The target is a bacteriocin immunity protein from Latilactobacillus curvatus. Its binding site is a largely helical surface, bordered by loops from both ends of the chain.

Target sequence: MKWYAGGQERGHQAITMIKALLSDLKQDDQMAPLQSVLRSYQAEFEAQTTAVPLILSRMNIAIANVIQKEGLHLSASQQAKLKEMTALSTIRYGY

The starting design is an 86-residue minibinder: QEYLENLELLSVEEVKRKVKEGKGQEPSSPEEAGIIANSAADLAEKGEISEDDFSEDEIRFLIRAMNRWQEYSQRVLDEVLEENNQ

This is the structural model for those sequences.
């Protein structure tokens, strides 16, 4: 019985999605705090030193915190990319 | 409001004790679920524990804890996006 997902494919998917979002954000200096959070988590995914589900859940919380703290208003495209990325963490573990 | 991002991870002994004490119950909070589940996943990735260390009921508890934490983290982000995009 496996109670957590292994993560290399999901880690690669997360890196791809982070890069796409960073590209969308690079033209907006107001989004610098969000960019910093995303780059930090990209580095963690690339380092492969921690279980991917752990990184994904922490990243969701970190993004939420920076959006709220800085009062960020994301475009519909940016929100869609974030929601697609958070879907990586909807894994049902177990049977 | 600030959500807890960095969980204090537990040792092997602490995970085993909490899982044994918690089987058949729901974790008391999403944060507790996150601490237990993510500690167990981290230790399993490092090879310090395995599925063989736990009974079926204990594994079911770990599965519930992981699902609760993952769902909570998604809900937190969804709610913040809804609040900040008016």
């Amino acid at each position: 019985m496996k109670w957590y997902a292994g993560g290399q494919e999901r880690g690669h998917q997360a890196i791809t999605m982070i890069k796409a979002l960073l590209s969308d954000l690079k033209q907006d200096d107001q989004m610098a705090p969000l960019q910093s959070v995303l780059r930090s988590y990209q580095a963690e995914f690339e380092a492969q030193t921690t279980a991917v589900p752990l990184i994904l859940s922490r990243m969701n919380i970190a993004i939420a915190n920076v959006i709220q703290k800085e009062g960020l208003h994301l475009s519909a495209s940016q929100q869609a990319k974030l929601k697609e990325m958070t879907a990586l963490s909807t894994i049902r573990y177990g049977y | 409001q600030e959500y807890l991002e960095n969980l204090e991870l537990l040792s092997v002994e602490e995970v085993k004790r909490k899982v044994k004490e918690g089987k058949g119950q729901e974790p008391s909070s999403p944060e507790e679920a996150g601490i237990i589940a993510n500690s167990a996943a981290d230790l399993a990735e490092k090879g310090e524990i395995s599925e063989d260390d736990f009974s079926e009921d204990e594994i079911r508890f770990l599965i519930r804890a992981m699902n609760r934490w993952q769902e909570y983290s998604q809900r937190v982000l969804d709610e913040v996006l809804e609040e900040n995009n008016q």

At the start, the binder's third helix lies along target residues including S57, I61, A64 and T86. Its second and third helices meet around the target's W3, and its N-terminal loop reaches the target's N65. All structures and binding effects here are computed predictions, not experimental findings. Each candidate is built on, and compared with, the best design so far, called the working design.

## Candidate 1: D78E

Q: Does D78E improve or worsen predicted binding?

A: It improves it, and E78 enters the working design. In the third helix, D78 has no stable contact with the target, whereas glutamate just reaches the target's T86. The extra methylene may help, though so light a contact is a thin explanation.

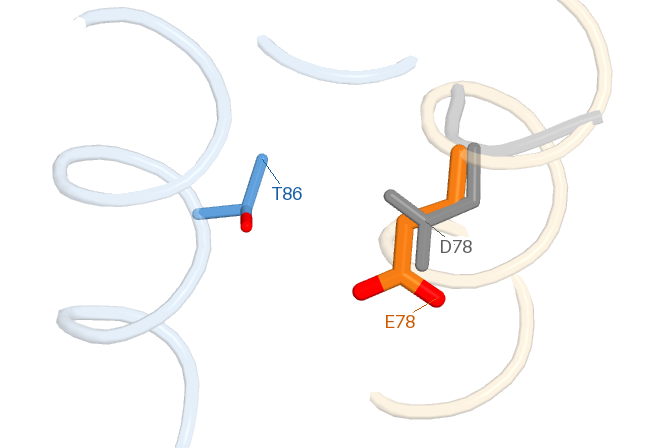
D78E, with the old side chain in gray, the new one in orange and target residue T86 in blue. The close-ups each come from a single predicted structure, whose polar contacts are dashed; the text follows the consensus of the predictions, so the two can differ.

## Candidate 2: Q74A

Q: If Q74A were adopted, would it be worth keeping?

A: Not especially; predicted binding barely changes, and the working design stays. In the third helix, Q74 hydrogen-bonds to the backbone of the target's T86 and rests against T86 and S89. Alanine only grazes this patch, but the binder's E78 gains a hydrogen bond to target T86, which may compensate.

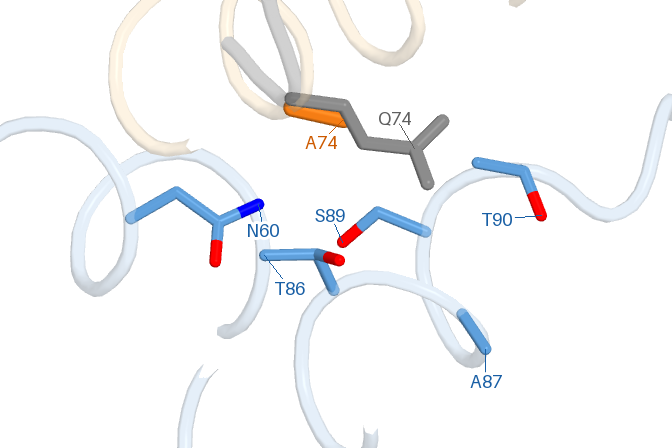
Q74A beside target residues N60, T86, S89 and T90.

## Candidate 3: Q70M/Q74A/E83K

Q: What is Q70M/Q74A/E83K likely to do to binding?

A: It is predicted to enhance it, and all three mutations, each in the third helix, carry forward. Q70 hydrogen-bonds to the backbone of the target's P53, while methionine instead lays a nonpolar chain against target P53 and S89. A74 again gives up the bond to target T86, and K83 loses the glutamate's faint contact with target Q68. Methionine is a plausible contributor, but no candidate tests it alone.

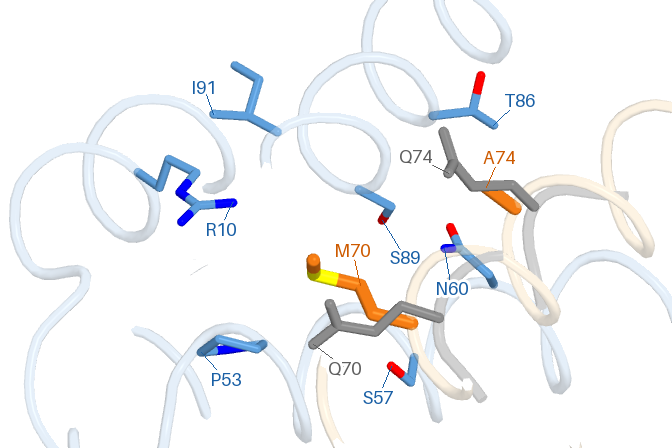
Q70M and Q74A with target residues including P53, S57, T86 and S89.

## Candidate 4: V80Y

Q: Does V80Y make modelled binding better or worse?

A: Worse, so V80 stays. Late in the third helix, valine nestles against the target's A64, I67 and Q68. Tyrosine adds a hydrogen bond to Q68 but loses I67, and the binder's N84 loses hydrogen bonds to target L72 and Q79. The ring may be too bulky for this end of the helix to sit closely.

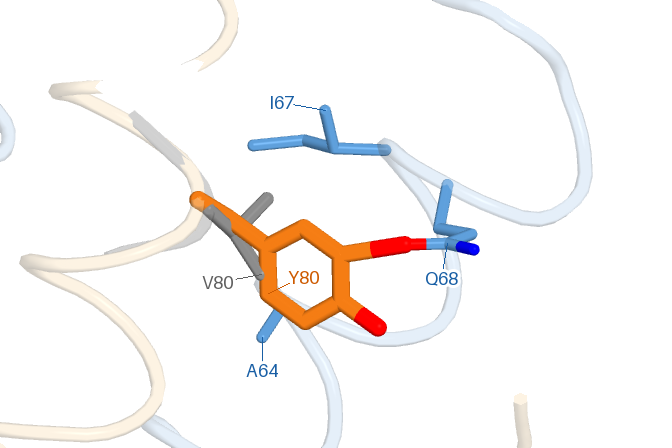
V80Y with target residues A64, I67 and Q68.

## Candidate 5: R64Q

Q: Would R64Q be worth keeping for binding purposes?

A: Not especially; the prediction is about the same, and R64 stays. Neither arginine nor glutamine holds a lasting target contact from this third-helix position, which probably explains why removing the charge matters little.

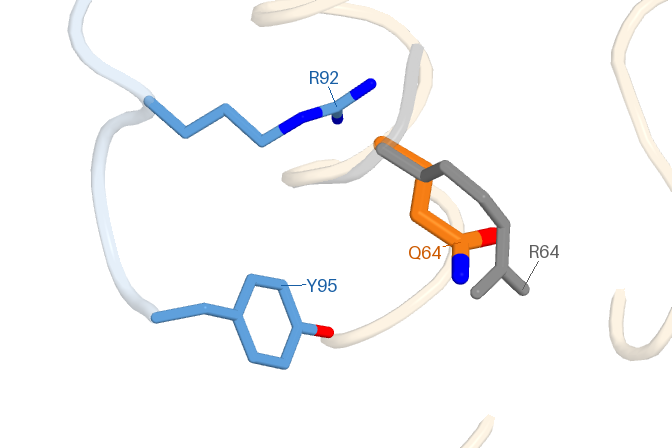
R64Q with target residues R92 and Y95.

## Candidate 6: M66V

Q: What is M66V likely to do to binding?

A: Likely nothing, by the prediction, so M66 remains. This third-helix methionine touches the target's P53, L54 and Y93. Valine keeps P53 and L54 and exchanges Y93 for target W3, apparently an even trade of hydrophobic contacts.

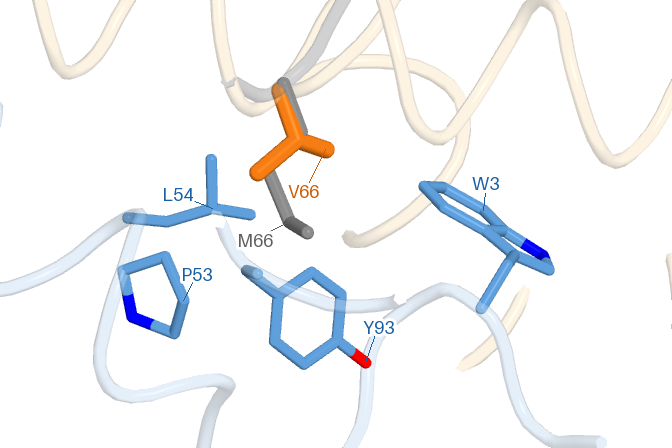
M66V among target residues W3, P53, L54 and Y93.

## Candidate 7: W69Y

Q: Can you tell whether W69Y improves or worsens binding?

A: It improves predicted binding and joins the working design. In the third helix, tryptophan lies against the target's S57, while tyrosine reaches both S57 and R58. The second helix gains too: binder A37 meets target L54, and binder N38 and E45 hydrogen-bond to target R58 and Y4, respectively. The smaller ring may let both helices settle closer.

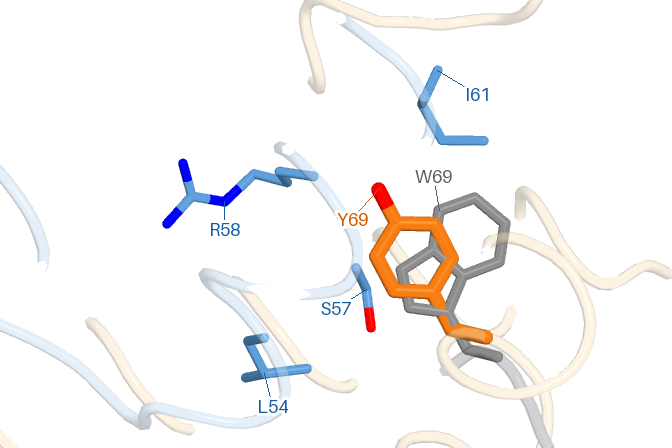
W69Y with target residues L54, S57, R58 and I61.

## Candidate 8: N38M

Q: If N38M were adopted, would binding benefit?

A: Not especially; computed binding hardly moves, and N38 stays. From the second helix, asparagine touches the target's L54 and hydrogen-bonds to its R58. Methionine drops that bond but keeps L54 and adds target P53, so nonpolar contact may offset the loss.

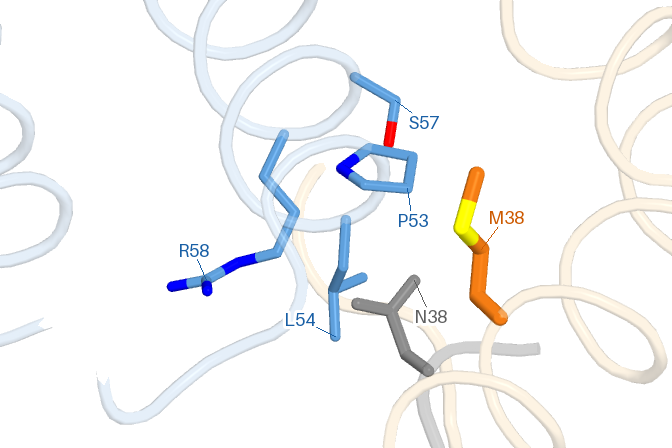
N38M with target residues P53, L54, S57 and R58.

## Candidate 9: Y72I

Q: What effect is Y72I likely to have?

A: It is expected to diminish binding, so Y72 remains. This third-helix ring leans on the target's I61, whereas isoleucine finds no steady partner, probably for lack of reach. The binder's Y69 picks up I61, but the salt bridge between binder E71 and target R92 disappears.

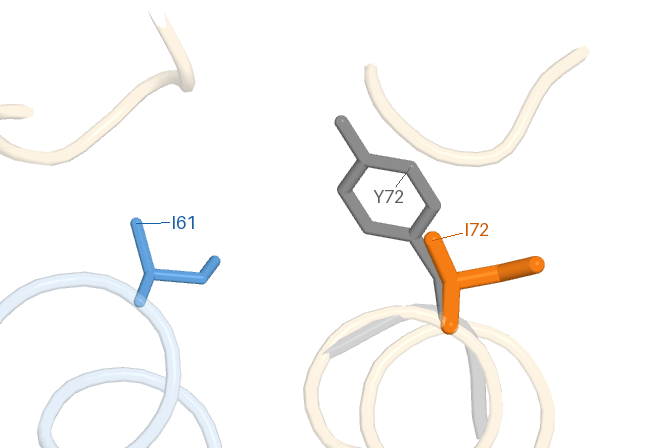
Y72I beside target residue I61.

## Candidate 10: Y3R/D42N/L81V

Q: Does Y3R/D42N/L81V improve or worsen predicted binding?

A: It worsens it, and none of these mutations is kept. The binder's loop residue Y3 rests on the target's N65 and hydrogen-bonds to it through the backbone; arginine does neither. In the second helix, D42N loses a glancing contact with target T50. In the third, V81 retains leucine's contact with target L82 and adds Q79. Losing the loop's hold could matter, but this candidate cannot separate the effects.

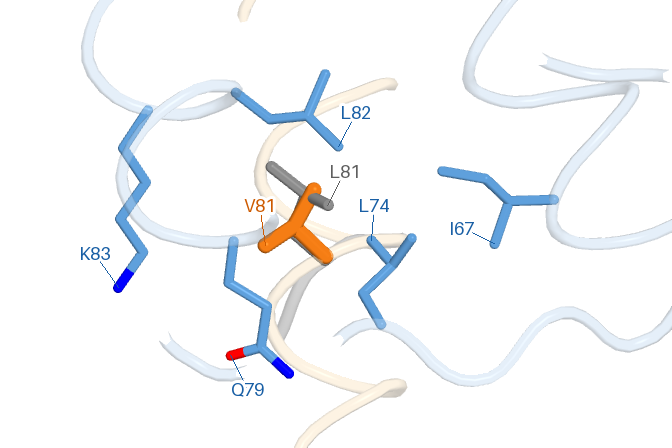
L81V with target residues I67, L74, Q79, L82 and K83.

## Candidate 11: M66Q

Q: Would M66Q be worth adopting?

A: No, predicted binding declines, and M66 stays. In the current working design, methionine spans the target's W3, P53, L54 and Y93. Glutamine keeps P53 and L54 but loses both aromatic partners, suggesting that a polar amide suits this hydrophobic patch poorly.

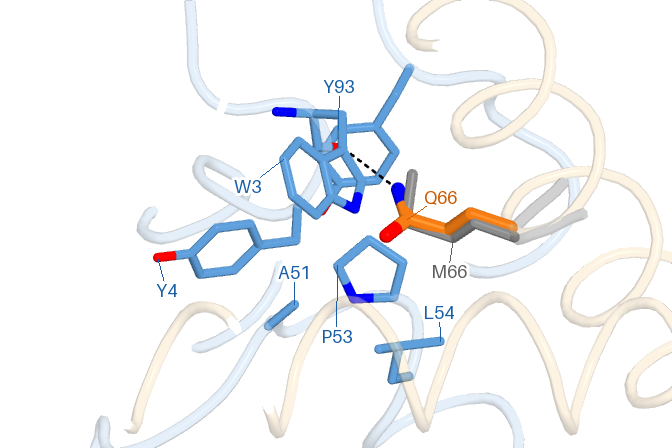
M66Q with target residues including W3, P53, L54 and Y93.

## Candidate 12: E2V

Q: What is E2V likely to do to binding?

A: Likely nothing; modelled binding is similar, and E2 remains. This glutamate in the binder's N-terminal loop only brushes the target's N65 and K69, and valine brushes N65 alone. The position seems too peripheral for the swap to count.

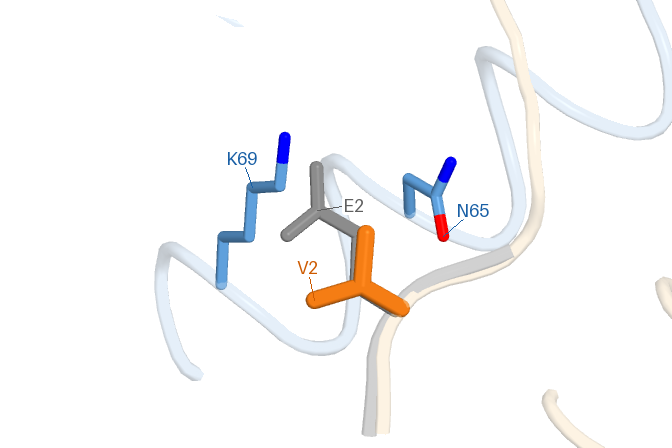
E2V near target residues N65 and K69.

## Candidate 13: L81F

Q: Does L81F strengthen or weaken binding?

A: Neither; it looks neutral in the prediction, so L81 stays. Leucine contacts the target's L82, and phenylalanine extends this to Q79 and K83. However, hydrogen bonds from binder E45 to target Y4 and from binder N84 to target L74 disappear, perhaps cancelling the gain.

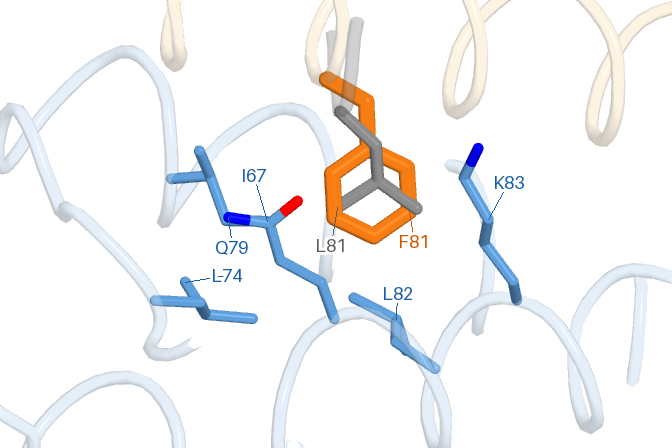
L81F with target residues including Q79, L82 and K83.

## Candidate 14: M66L

Q: If M66L were adopted, would it be worth keeping?

A: No, computed binding declines, and methionine is retained. Leucine keeps the target's W3, P53 and Y93 but loses L54. Nearby, binder A37 also leaves target L54, and binder N38 and Y69 lose interactions with target R58. Hydrophobicity alone seems insufficient: valine, the tolerated replacement, touches both W3 and L54, while leucine and glutamine each miss one.

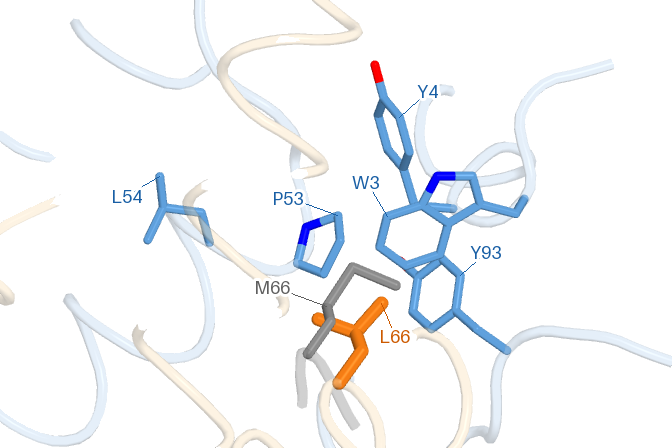
M66L among target residues W3, Y4, P53, L54 and Y93.

## Candidate 15: E5K

Q: How is E5K likely to affect binding?

A: It is predicted to diminish it, so E5 stays. From the binder's N-terminal loop, glutamate sits against the target's A62 and hydrogen-bonds to its N65. Lysine merely skims N65, possibly because its positive amine cannot replace the carboxylate as a hydrogen-bond acceptor.

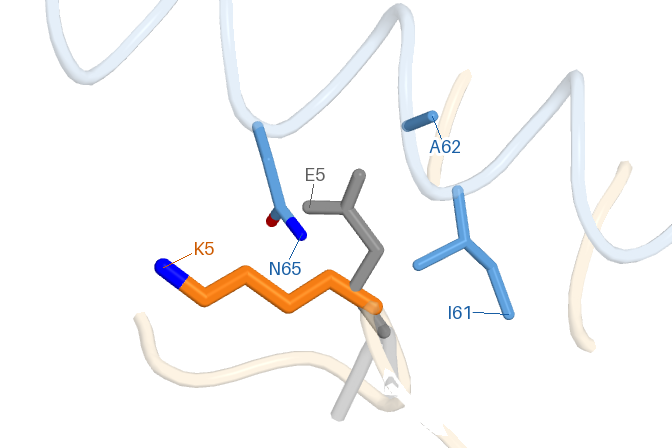
E5K with target residues I61, A62 and N65.

## Candidate 16: I63Y

Q: Does the binder mutation I63Y improve or worsen binding?

A: It improves predicted binding and is carried forward. This third-helix isoleucine touches the target's W3 and G94. Tyrosine keeps both, adds target Y93, and hydrogen-bonds to the backbone of target W3 and A5. Its ring and hydroxyl seem well suited to bridging the target's terminal loops, even though binder E45 loses its hold on target Y4.

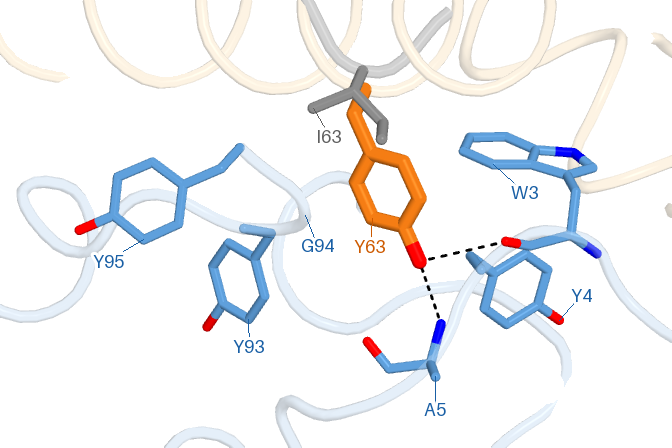
I63Y with target residues including W3, A5, Y93 and G94.

## Candidate 17: L81V

Q: Would L81V on its own be worth keeping?

A: No, modelled binding declines, and L81 remains. Valine touches the target's Q79 in place of L82. It does reach L82 in candidate 10, so that loss may not be the whole story. Its shorter, beta-branched side chain may suit this helical position less well than leucine or phenylalanine.

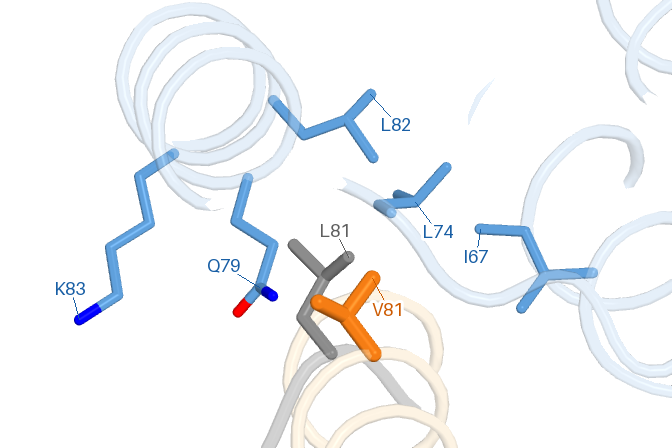
L81V beside target residues including Q79, L82 and K83.

## Candidate 18: N38D

Q: What is N38D likely to do to binding?

A: It is expected to diminish it, so N38 stays. Aspartate turns the hydrogen bond with the target's R58 into a salt bridge but loses contact with target L54. Since methionine keeps L54 and is tolerated without the R58 bond, covering L54 may matter more than pairing charges.

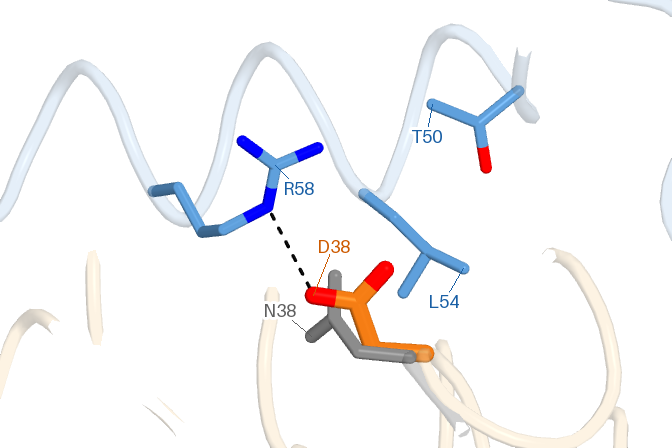
N38D with target residues T50, L54 and R58.

## The final design

The best design overall carries I63Y/W69Y/Q70M/Q74A/D78E/E83K. It is predicted to bind far better than the start, and its interface is modelled with confidence.

Final sequence: QEYLENLELLSVEEVKRKVKEGKGQEPSSPEEAGIIANSAADLAEKGEISEDDFSEDEIRFLYRAMNRYMEYSARVLEEVLEKNNQ

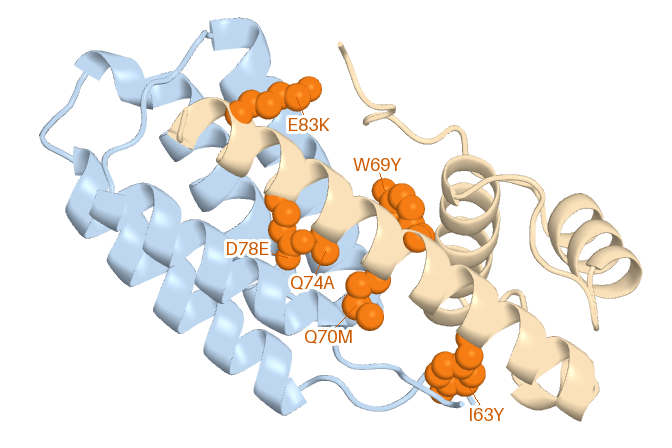
The final complex, with the target in pale blue, the binder in pale orange and the side chains that differ from the start as orange spheres.

## What this target wants

The predictions favor a long helix with a mostly hydrophobic face. At one end, binder Y63 joins the target's terminal loops through ring contacts and backbone hydrogen bonds, while binder M66 covers target W3, P53, L54 and Y93. Binder M70 adjoins this patch, though its individual contribution is untested. In the middle, tyrosines suit binder positions 69 and 72, facing target S57, R58 and I61. Farther along, the predictions prefer glutamate to aspartate at binder position 78, near target T86, with compact valine at 80 and leucine or phenylalanine at 81.

Outside that helix, they favor a side chain at binder position 38 that touches target L54, and an N-terminal loop that holds target N65, with glutamate at position 5. Binder positions 2, 64 and 74 tolerate the mutations tried.

The predictions argue against glutamine or leucine at binder position 66, isoleucine at 72, tyrosine at 80, valine at 81, lysine at 5 and aspartate at 38. As V80Y and N38D suggest, a new hydrogen bond or salt bridge may not repay the hydrophobic contact it displaces.